# Nanobody substitutions against an Smr domain

The surface this nanobody covers is made of two helices, a short loop and the strand that follows it, with hydrophobic side chains lying among charged ones. It belongs to an Smr domain-containing protein from Chloroflexota.

Target sequence: MPYQNPQKSNLFKKMSVPNEIHLRRDKVVPAIERLKTYIEDAKNAGMKEIRVIHGRAGSGDMRRAVHELLTVHTEVENFYSAPPAEGGPGATIAVLTISPHS

Starting nanobody (VHH): QLQLVESGGGLVQAGGSLRLSCTASGSLFAMGWFRQGPGKEREFVASILLDISFTYYADSVKGRFTISRDNAKNTLYLQMNSLKSEDTAVYYCAATPLPRPIRFHDHWGKGTRVTVSS

The predicted pose of the binder on its target:
């Protein structure tokens, strides 16, 4: 049985966009780079909101950096802390713009 | 309270350079540069995340534009190199004292016009 090419399998995975992103394992700068890319992918996939899991522990550096990016990102219409059932203060919900062409 | 004054715009030939500056007064959470070309929607250009000095650029300007900040003068700079006709726009400095999305009519400068001729 010939072996399947794993590179083709990875390309198909890149077309799938999850509804949340986990940043707790990352350092802040790489996490913000990942979040920027994720927002572009989510917008292109037509998603209306995303959940950003950044954690609440430590000095709060990750949460603050996430909020700074969401503040300036033009594809973000609004953001707020997640309800307790969805991560509470360790997560942020971002609402993406629906800017259709007119 | 929060006031933003942009400068540095002008007419420049393609391939040229300009440096924009924005002086802010007041307490800040975030700052950035946006632009609006003729007949187009306002678009993000660049931002610097103030606490970690992380720079963030739109793909269309990455590698050509450099954002920086002088904390002593509370001034944000945008160095624009290798300018193209597509960079023609009014450039706006935007800022907010709160962690909320920036809005054009809340805390924006008047803008500075950049025209890139071929």

Numbering runs sequentially along each chain, without an antibody scheme. At the start, binder F54 rests on the target helix bearing V29, I32 and E33. Binder F29 and L49 meet the other helix around E68, and binder P101 lies against the strand at E77, N78 and F79.

All structures and outcomes in this ranked series of variants are computed predictions, untested by experiment. Each trial alters the best design so far, the incumbent.

Trial 1. D51S/F54Y is predicted to make the binder far more potent than the starting design. Binder D51 forms a salt bridge with target R64 but sits near the like-charged E68. Serine gives up the bridge and hydrogen bonds to E68 through both backbone and side chain. Tyrosine keeps the ring against target V29, I32 and E33 while adding hydrogen bonds to E33 and K36. Relieved repulsion and new bonds plausibly both help, though their shares cannot be separated. Both substitutions carry forward.

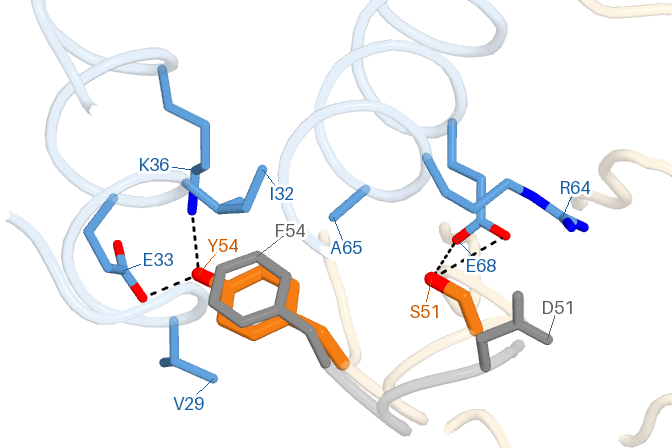
D51S/F54Y near target I32, E33, K36, R64 and E68, with old side chains gray, new ones orange and target residues blue. Only one of the repeated predictions is pictured each time, with dashes for its possible hydrogen bonds; a bond that most other predictions lack is treated as absent in the text.

Trial 2. The S53G/P99E/I102M variant is judged far worse than the incumbent in predicted binding. Position 53 has no lasting target contact either way. Binder P99, which now leans on target F79, becomes a glutamate with no steady partner, and M102 lacks isoleucine's backbone hydrogen bond to target T71. Binder P101 also leaves the strand, suggesting that this whole loop loses its seat.

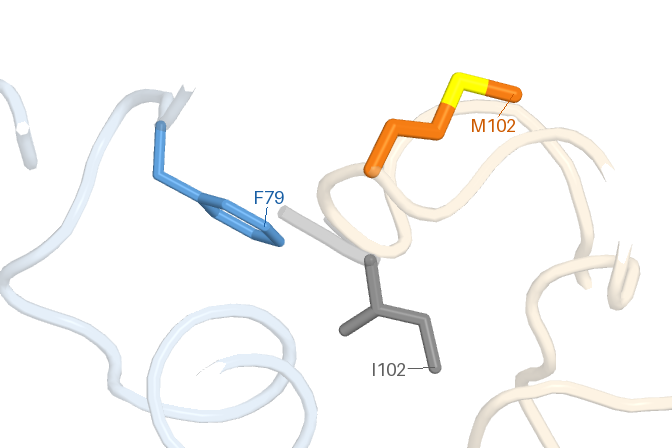
I102M beside target F79, with the old binder laid onto the new pose.

Trial 3. Prediction places P99E alone far below the incumbent. Packing against target F79 disappears, as do more distant contacts, including binder Y54's hydrogen bond to target K36. A flexible, charged side chain is probably a poor replacement for a proline ring against an aromatic one.

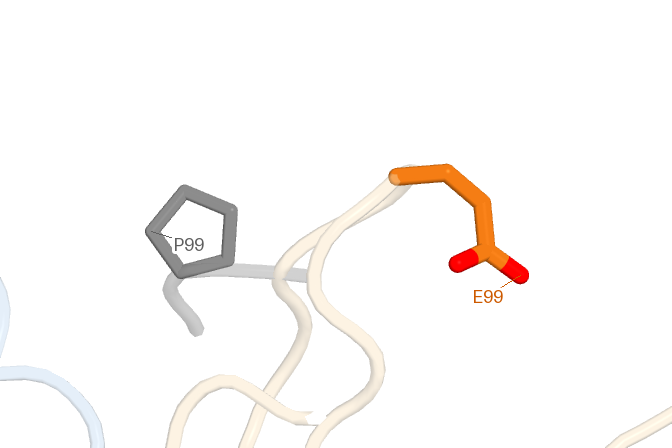
P99E, with the old binder laid onto the new pose and no target residue near enough to draw.

Trial 4. P99E/I102M is expected to leave the binder much less potent than the incumbent. Position 99 again loses target F79, and M102 only grazes T71 and F79, without the backbone bond. Methionine does not rescue P99E, but its own effect is unclear because the glutamate is so damaging alone.

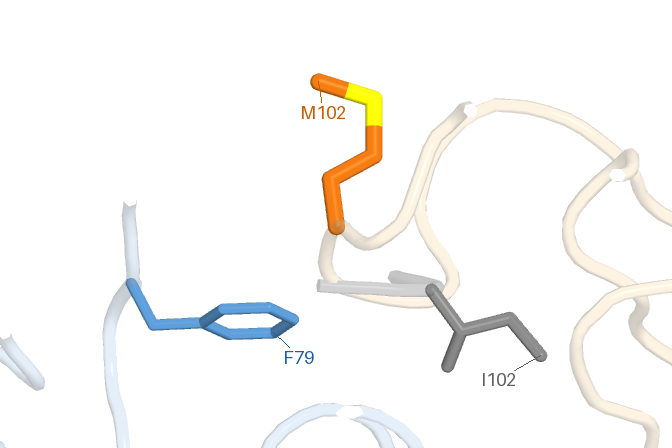
I102M and target F79, with the old binder superimposed on the new pose.

Trial 5. Set against the incumbent, S51P has far worse modelled binding. Both serine hydrogen bonds to target E68 vanish, and proline merely brushes D61 and R64. It has neither a hydroxyl nor a backbone NH to donate, which likely explains the drop.

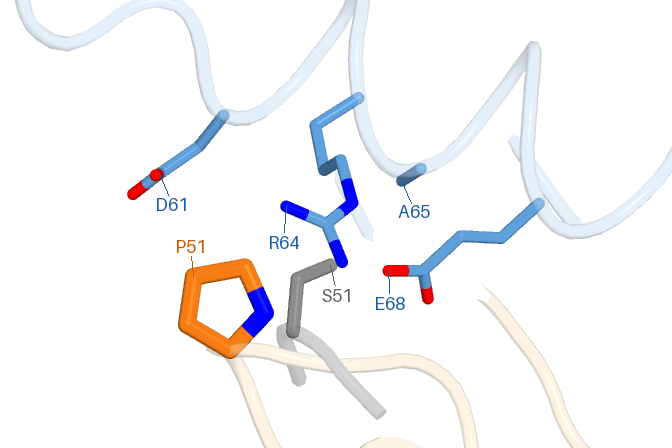
S51P among target D61, R64, A65 and E68.

Trial 6. I52N ranks far below the incumbent in predicted binding. Isoleucine sits against target V28, whereas the asparagine variant cannot be placed reliably on the target. A polar amide presumably suits this hydrophobic spot poorly.

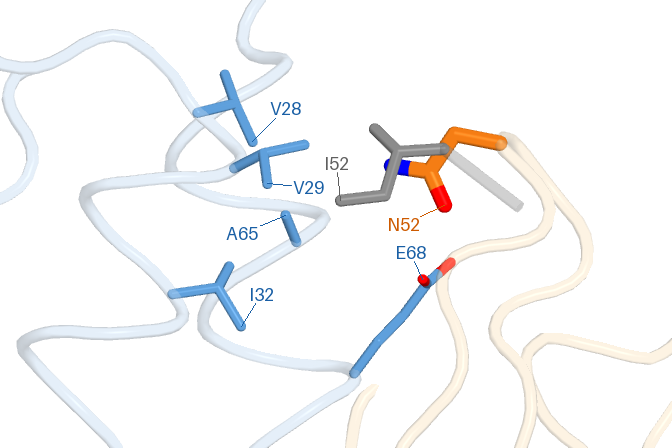
I52N near target V28, V29 and I32, with the variant laid onto the earlier design's pose.

Trial 7. P99G is predicted to weaken binding greatly relative to the incumbent. Glycine only skims target T71 and F79, where proline rests firmly on F79. Since an uncharged replacement also fares badly, the likely common cause is losing proline's ring, with its packing surface and backbone restraint.

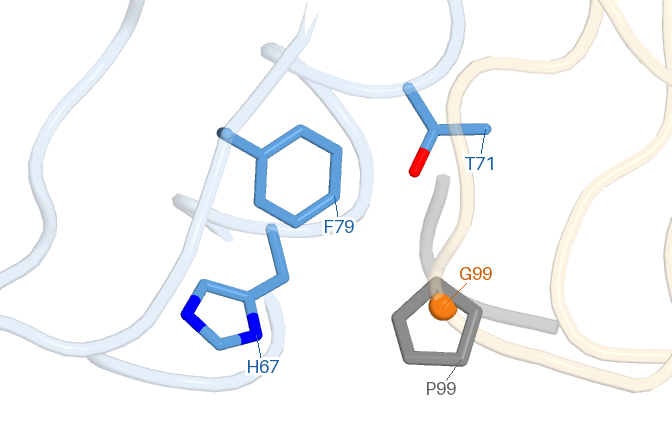
P99G beside target H67, T71 and F79.

Trial 8. The L50R variant's computed binding is better than the incumbent's. Both residues hydrogen bond to target E68 through the backbone, so the direct contacts do not explain the gain, although a positive charge near E68 may help. Nearby, binder I52 gains packing on target V29 and I32, while binder L49 loses I32 and Y54 loses V29 and its bond to K36. L50R carries forward.

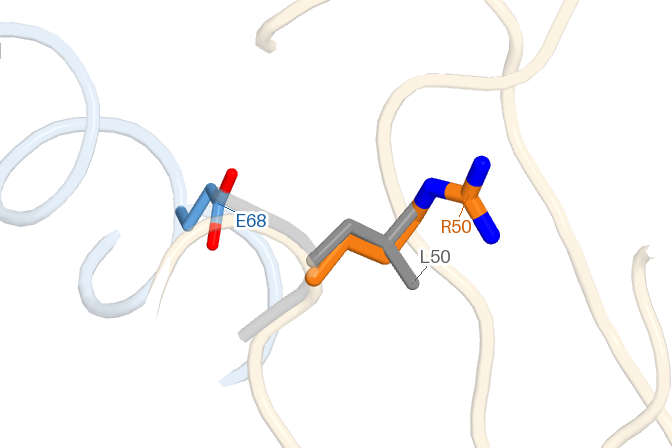
L50R next to target E68.

Trial 9. Prediction puts R50L/P99G/I102S far below the incumbent. Leucine keeps the backbone bond to target E68, but G99 loses F79. Serine at binder position 102 gives up both the backbone bond to target T71 and packing on T71 and V72. The first two changes are already disfavored individually, so serine's share is unknown.

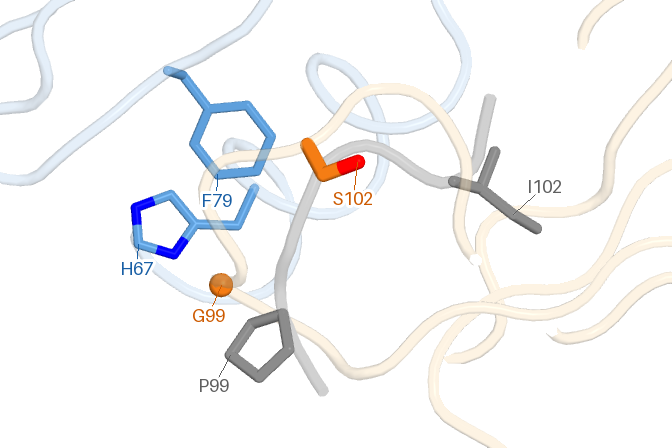
I102S and P99G near target H67 and F79, with the old binder laid onto the new pose.

Trial 10. A30K/Y54W is expected to make the binder far less potent than the incumbent. Binder A30 touches target T71, and Y54 lies on I32 and E33, hydrogen bonding to the latter. The variant has no dependable placement. Both replacements are bulkier, and tryptophan lacks tyrosine's hydroxyl, so either could be responsible.

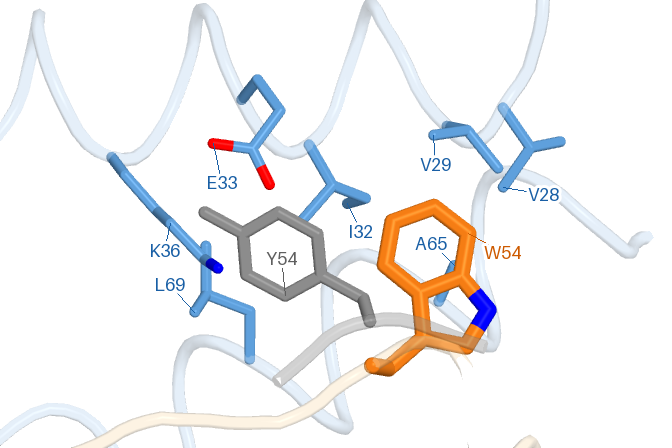
Y54W among target V29, I32, E33 and K36.

Trial 11. The L49F/S51G/I102S variant is judged much worse than the incumbent in modelled binding. Binder L49 nestles against target E68 and L69, S51 bonds to E68, and I102 covers T71 and V72. The variant's own contacts are uncertain. Adding bulk, removing a hydroxyl and shrinking a hydrophobic side chain could each disturb the fit along this helix.

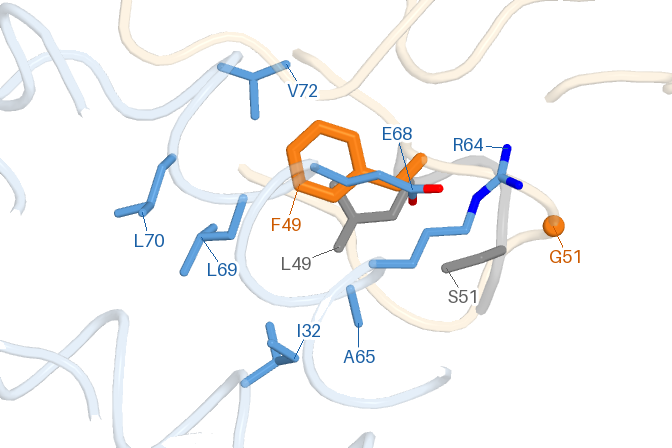
L49F and S51G near target R64, E68 and L69, with the variant laid onto the earlier design's pose.

Trial 12. Y54N/R103L falls far below the incumbent in the predictions, with no trustworthy bound arrangement. Asparagine removes the ring that covers target I32 and E33, and leucine cannot reproduce arginine's hydrogen bond to the backbone of target T74. Either loss may matter.

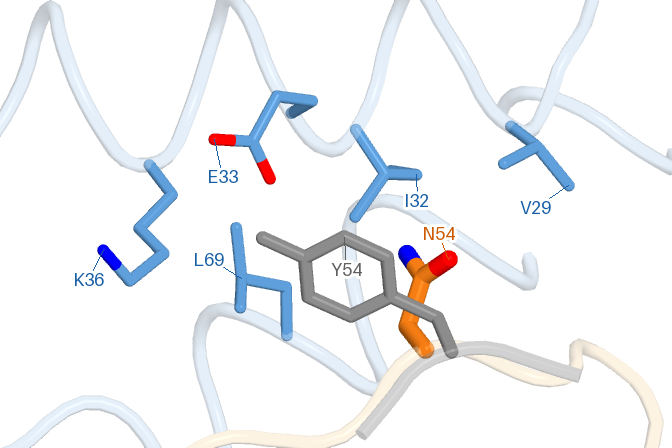
Y54N near target I32, E33 and K36, with the variant laid onto the earlier design's pose.

Trial 13. A30Q/P97R/I102M is predicted to make the binder more potent than the incumbent. Glutamine reaches target V72 as well as T71, which alanine already touches. Position 97 has no steady partner before or after. M102 keeps the backbone bond and packing with T71 but no longer covers V72, and binder P99 adds contact with target H67. Glutamine's reach may help, but no substitution is isolated. All three carry forward.

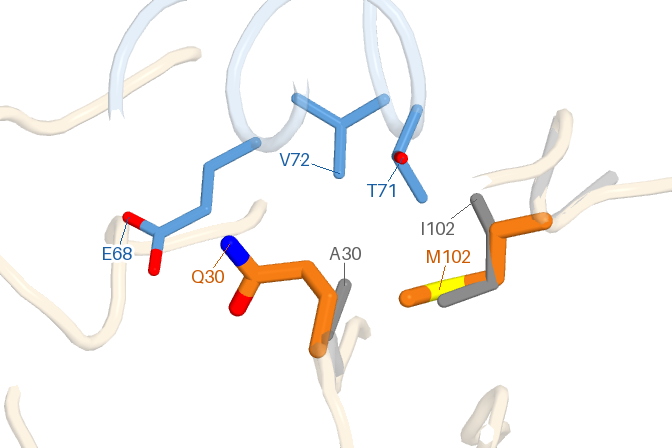
A30Q and I102M beside target E68, T71 and V72.

Trial 14. Compared with the incumbent, R103Y has far worse computed binding. Binder R103 now forms a salt bridge with target E77, and also touches the target's terminal S102 and bonds to its backbone. The tyrosine variant finds no convincing position, plausibly because a neutral ring cannot replace that charge pair.

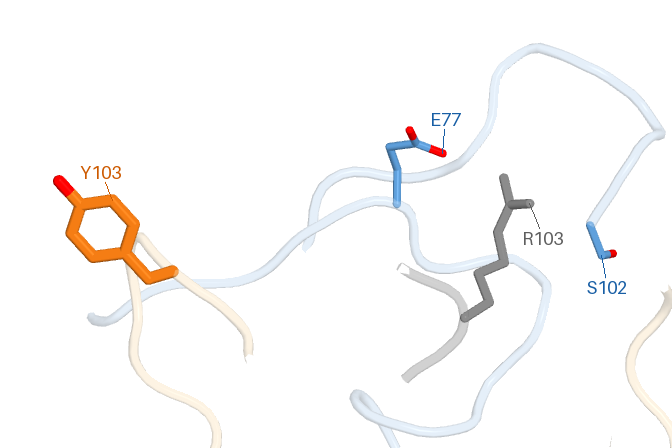
R103Y near target E77 and S102, with the variant laid onto the earlier design's pose.

Trial 15. Prediction ranks S51G/R97S/P101S far below the incumbent and leaves its placement unresolved. Binder R97 has no stable contact to lose, but S51 bonds to target E68 and P101 spans target E77, N78 and F79. The missing hydroxyl and proline ring are therefore the likelier causes.

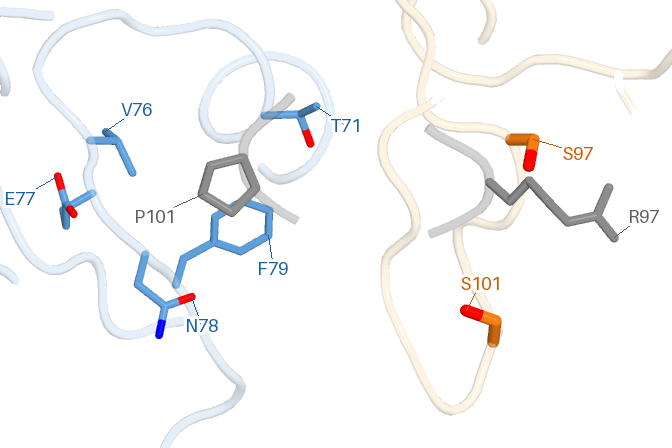
P101S and R97S with target E77, N78 and F79, the variant laid onto the earlier design's pose.

Trial 16. R100H/R103N is expected to bind far more weakly than the incumbent. Binder R100 makes only glancing contact with target T71 and F79, while R103 pairs with target E77. The variant cannot be positioned with confidence. Losing the salt bridge would fit trial 14, though R100H may contribute.

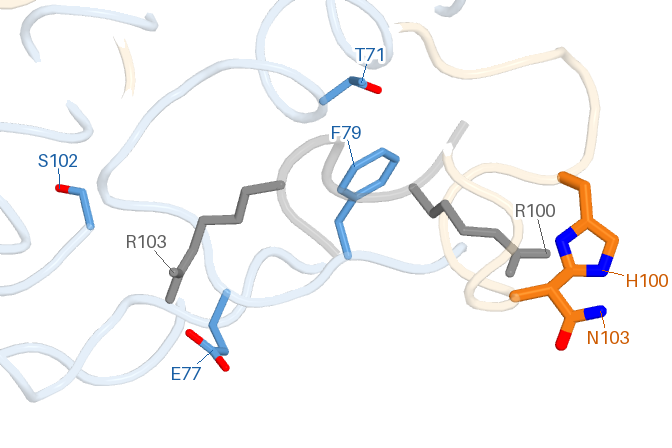
R100H/R103N near target T71, E77, F79 and S102, with the variant laid onto the earlier design's pose.

Trial 17. The M102L variant is judged about equal to the incumbent in predicted binding. Leucine preserves both the backbone hydrogen bond and the packing with target T71, suggesting that either hydrophobic side chain serves. The incumbent keeps M102.

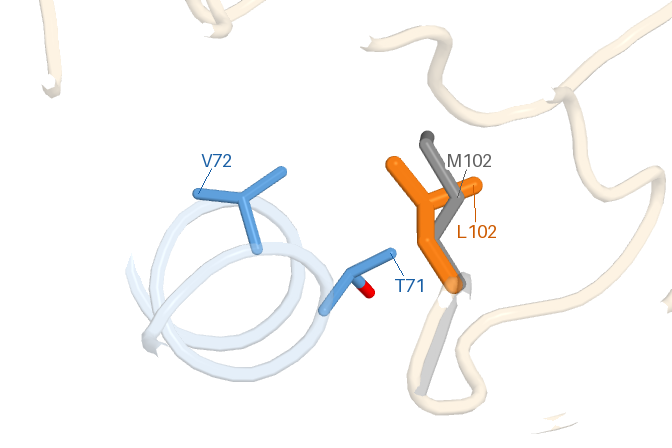
M102L beside target T71 and V72.

The best design overall comes from trial 13 and carries A30Q/L50R/D51S/F54Y/P97R/I102M. Its predicted binding is far better than the start's, and its interface is modelled with confidence.

Final sequence: QLQLVESGGGLVQAGGSLRLSCTASGSLFQMGWFRQGPGKEREFVASILRSISYTYYADSVKGRFTISRDNAKNTLYLQMNSLKSEDTAVYYCAATRLPRPMRFHDHWGKGTRVTVSS

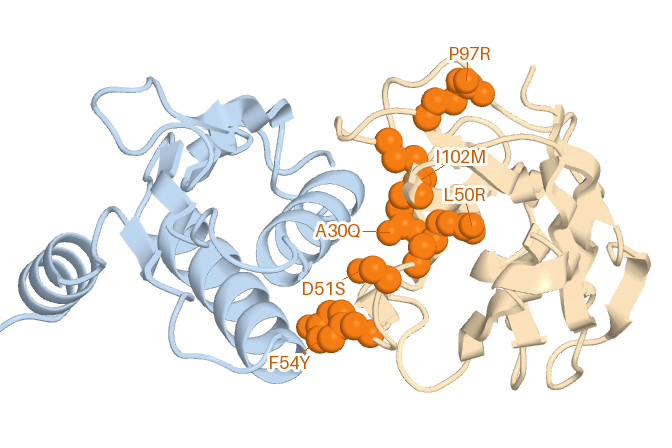
The final complex, with the target pale blue, the binder pale orange and side chains that differ from the start as orange spheres.

## What this target wants from a binder

On the first helix, the predictions favor hydrophobic cover with a polar edge: binder I52 against target V28, V29 and I32, and Y54 lying on I32 while bonding to E33. Asparagine at 52 is strongly disfavored, as are the combinations that replace Y54.

On the second helix, they favor hydrogen bonds to target E68 from binder S51 and the backbone at 50, where arginine outranks leucine. Proline at 51 is best avoided, and probably a negative charge too. Target T71 takes a backbone bond from binder position 102, which isoleucine, methionine and leucine can each provide, with binder Q30 packing alongside. Binder F44 and Y56 cover target V72 and the adjoining loop, but no trial varies them.

At the strand, the predictions favor proline at binder 99 against target F79, where glutamate and glycine both cost heavily, and arginine at 103 opposite target E77. Binder P101 also looks worth keeping, although it is replaced only in combination. Every variant that gives up one of these two prolines or that arginine is predicted to bind far worse.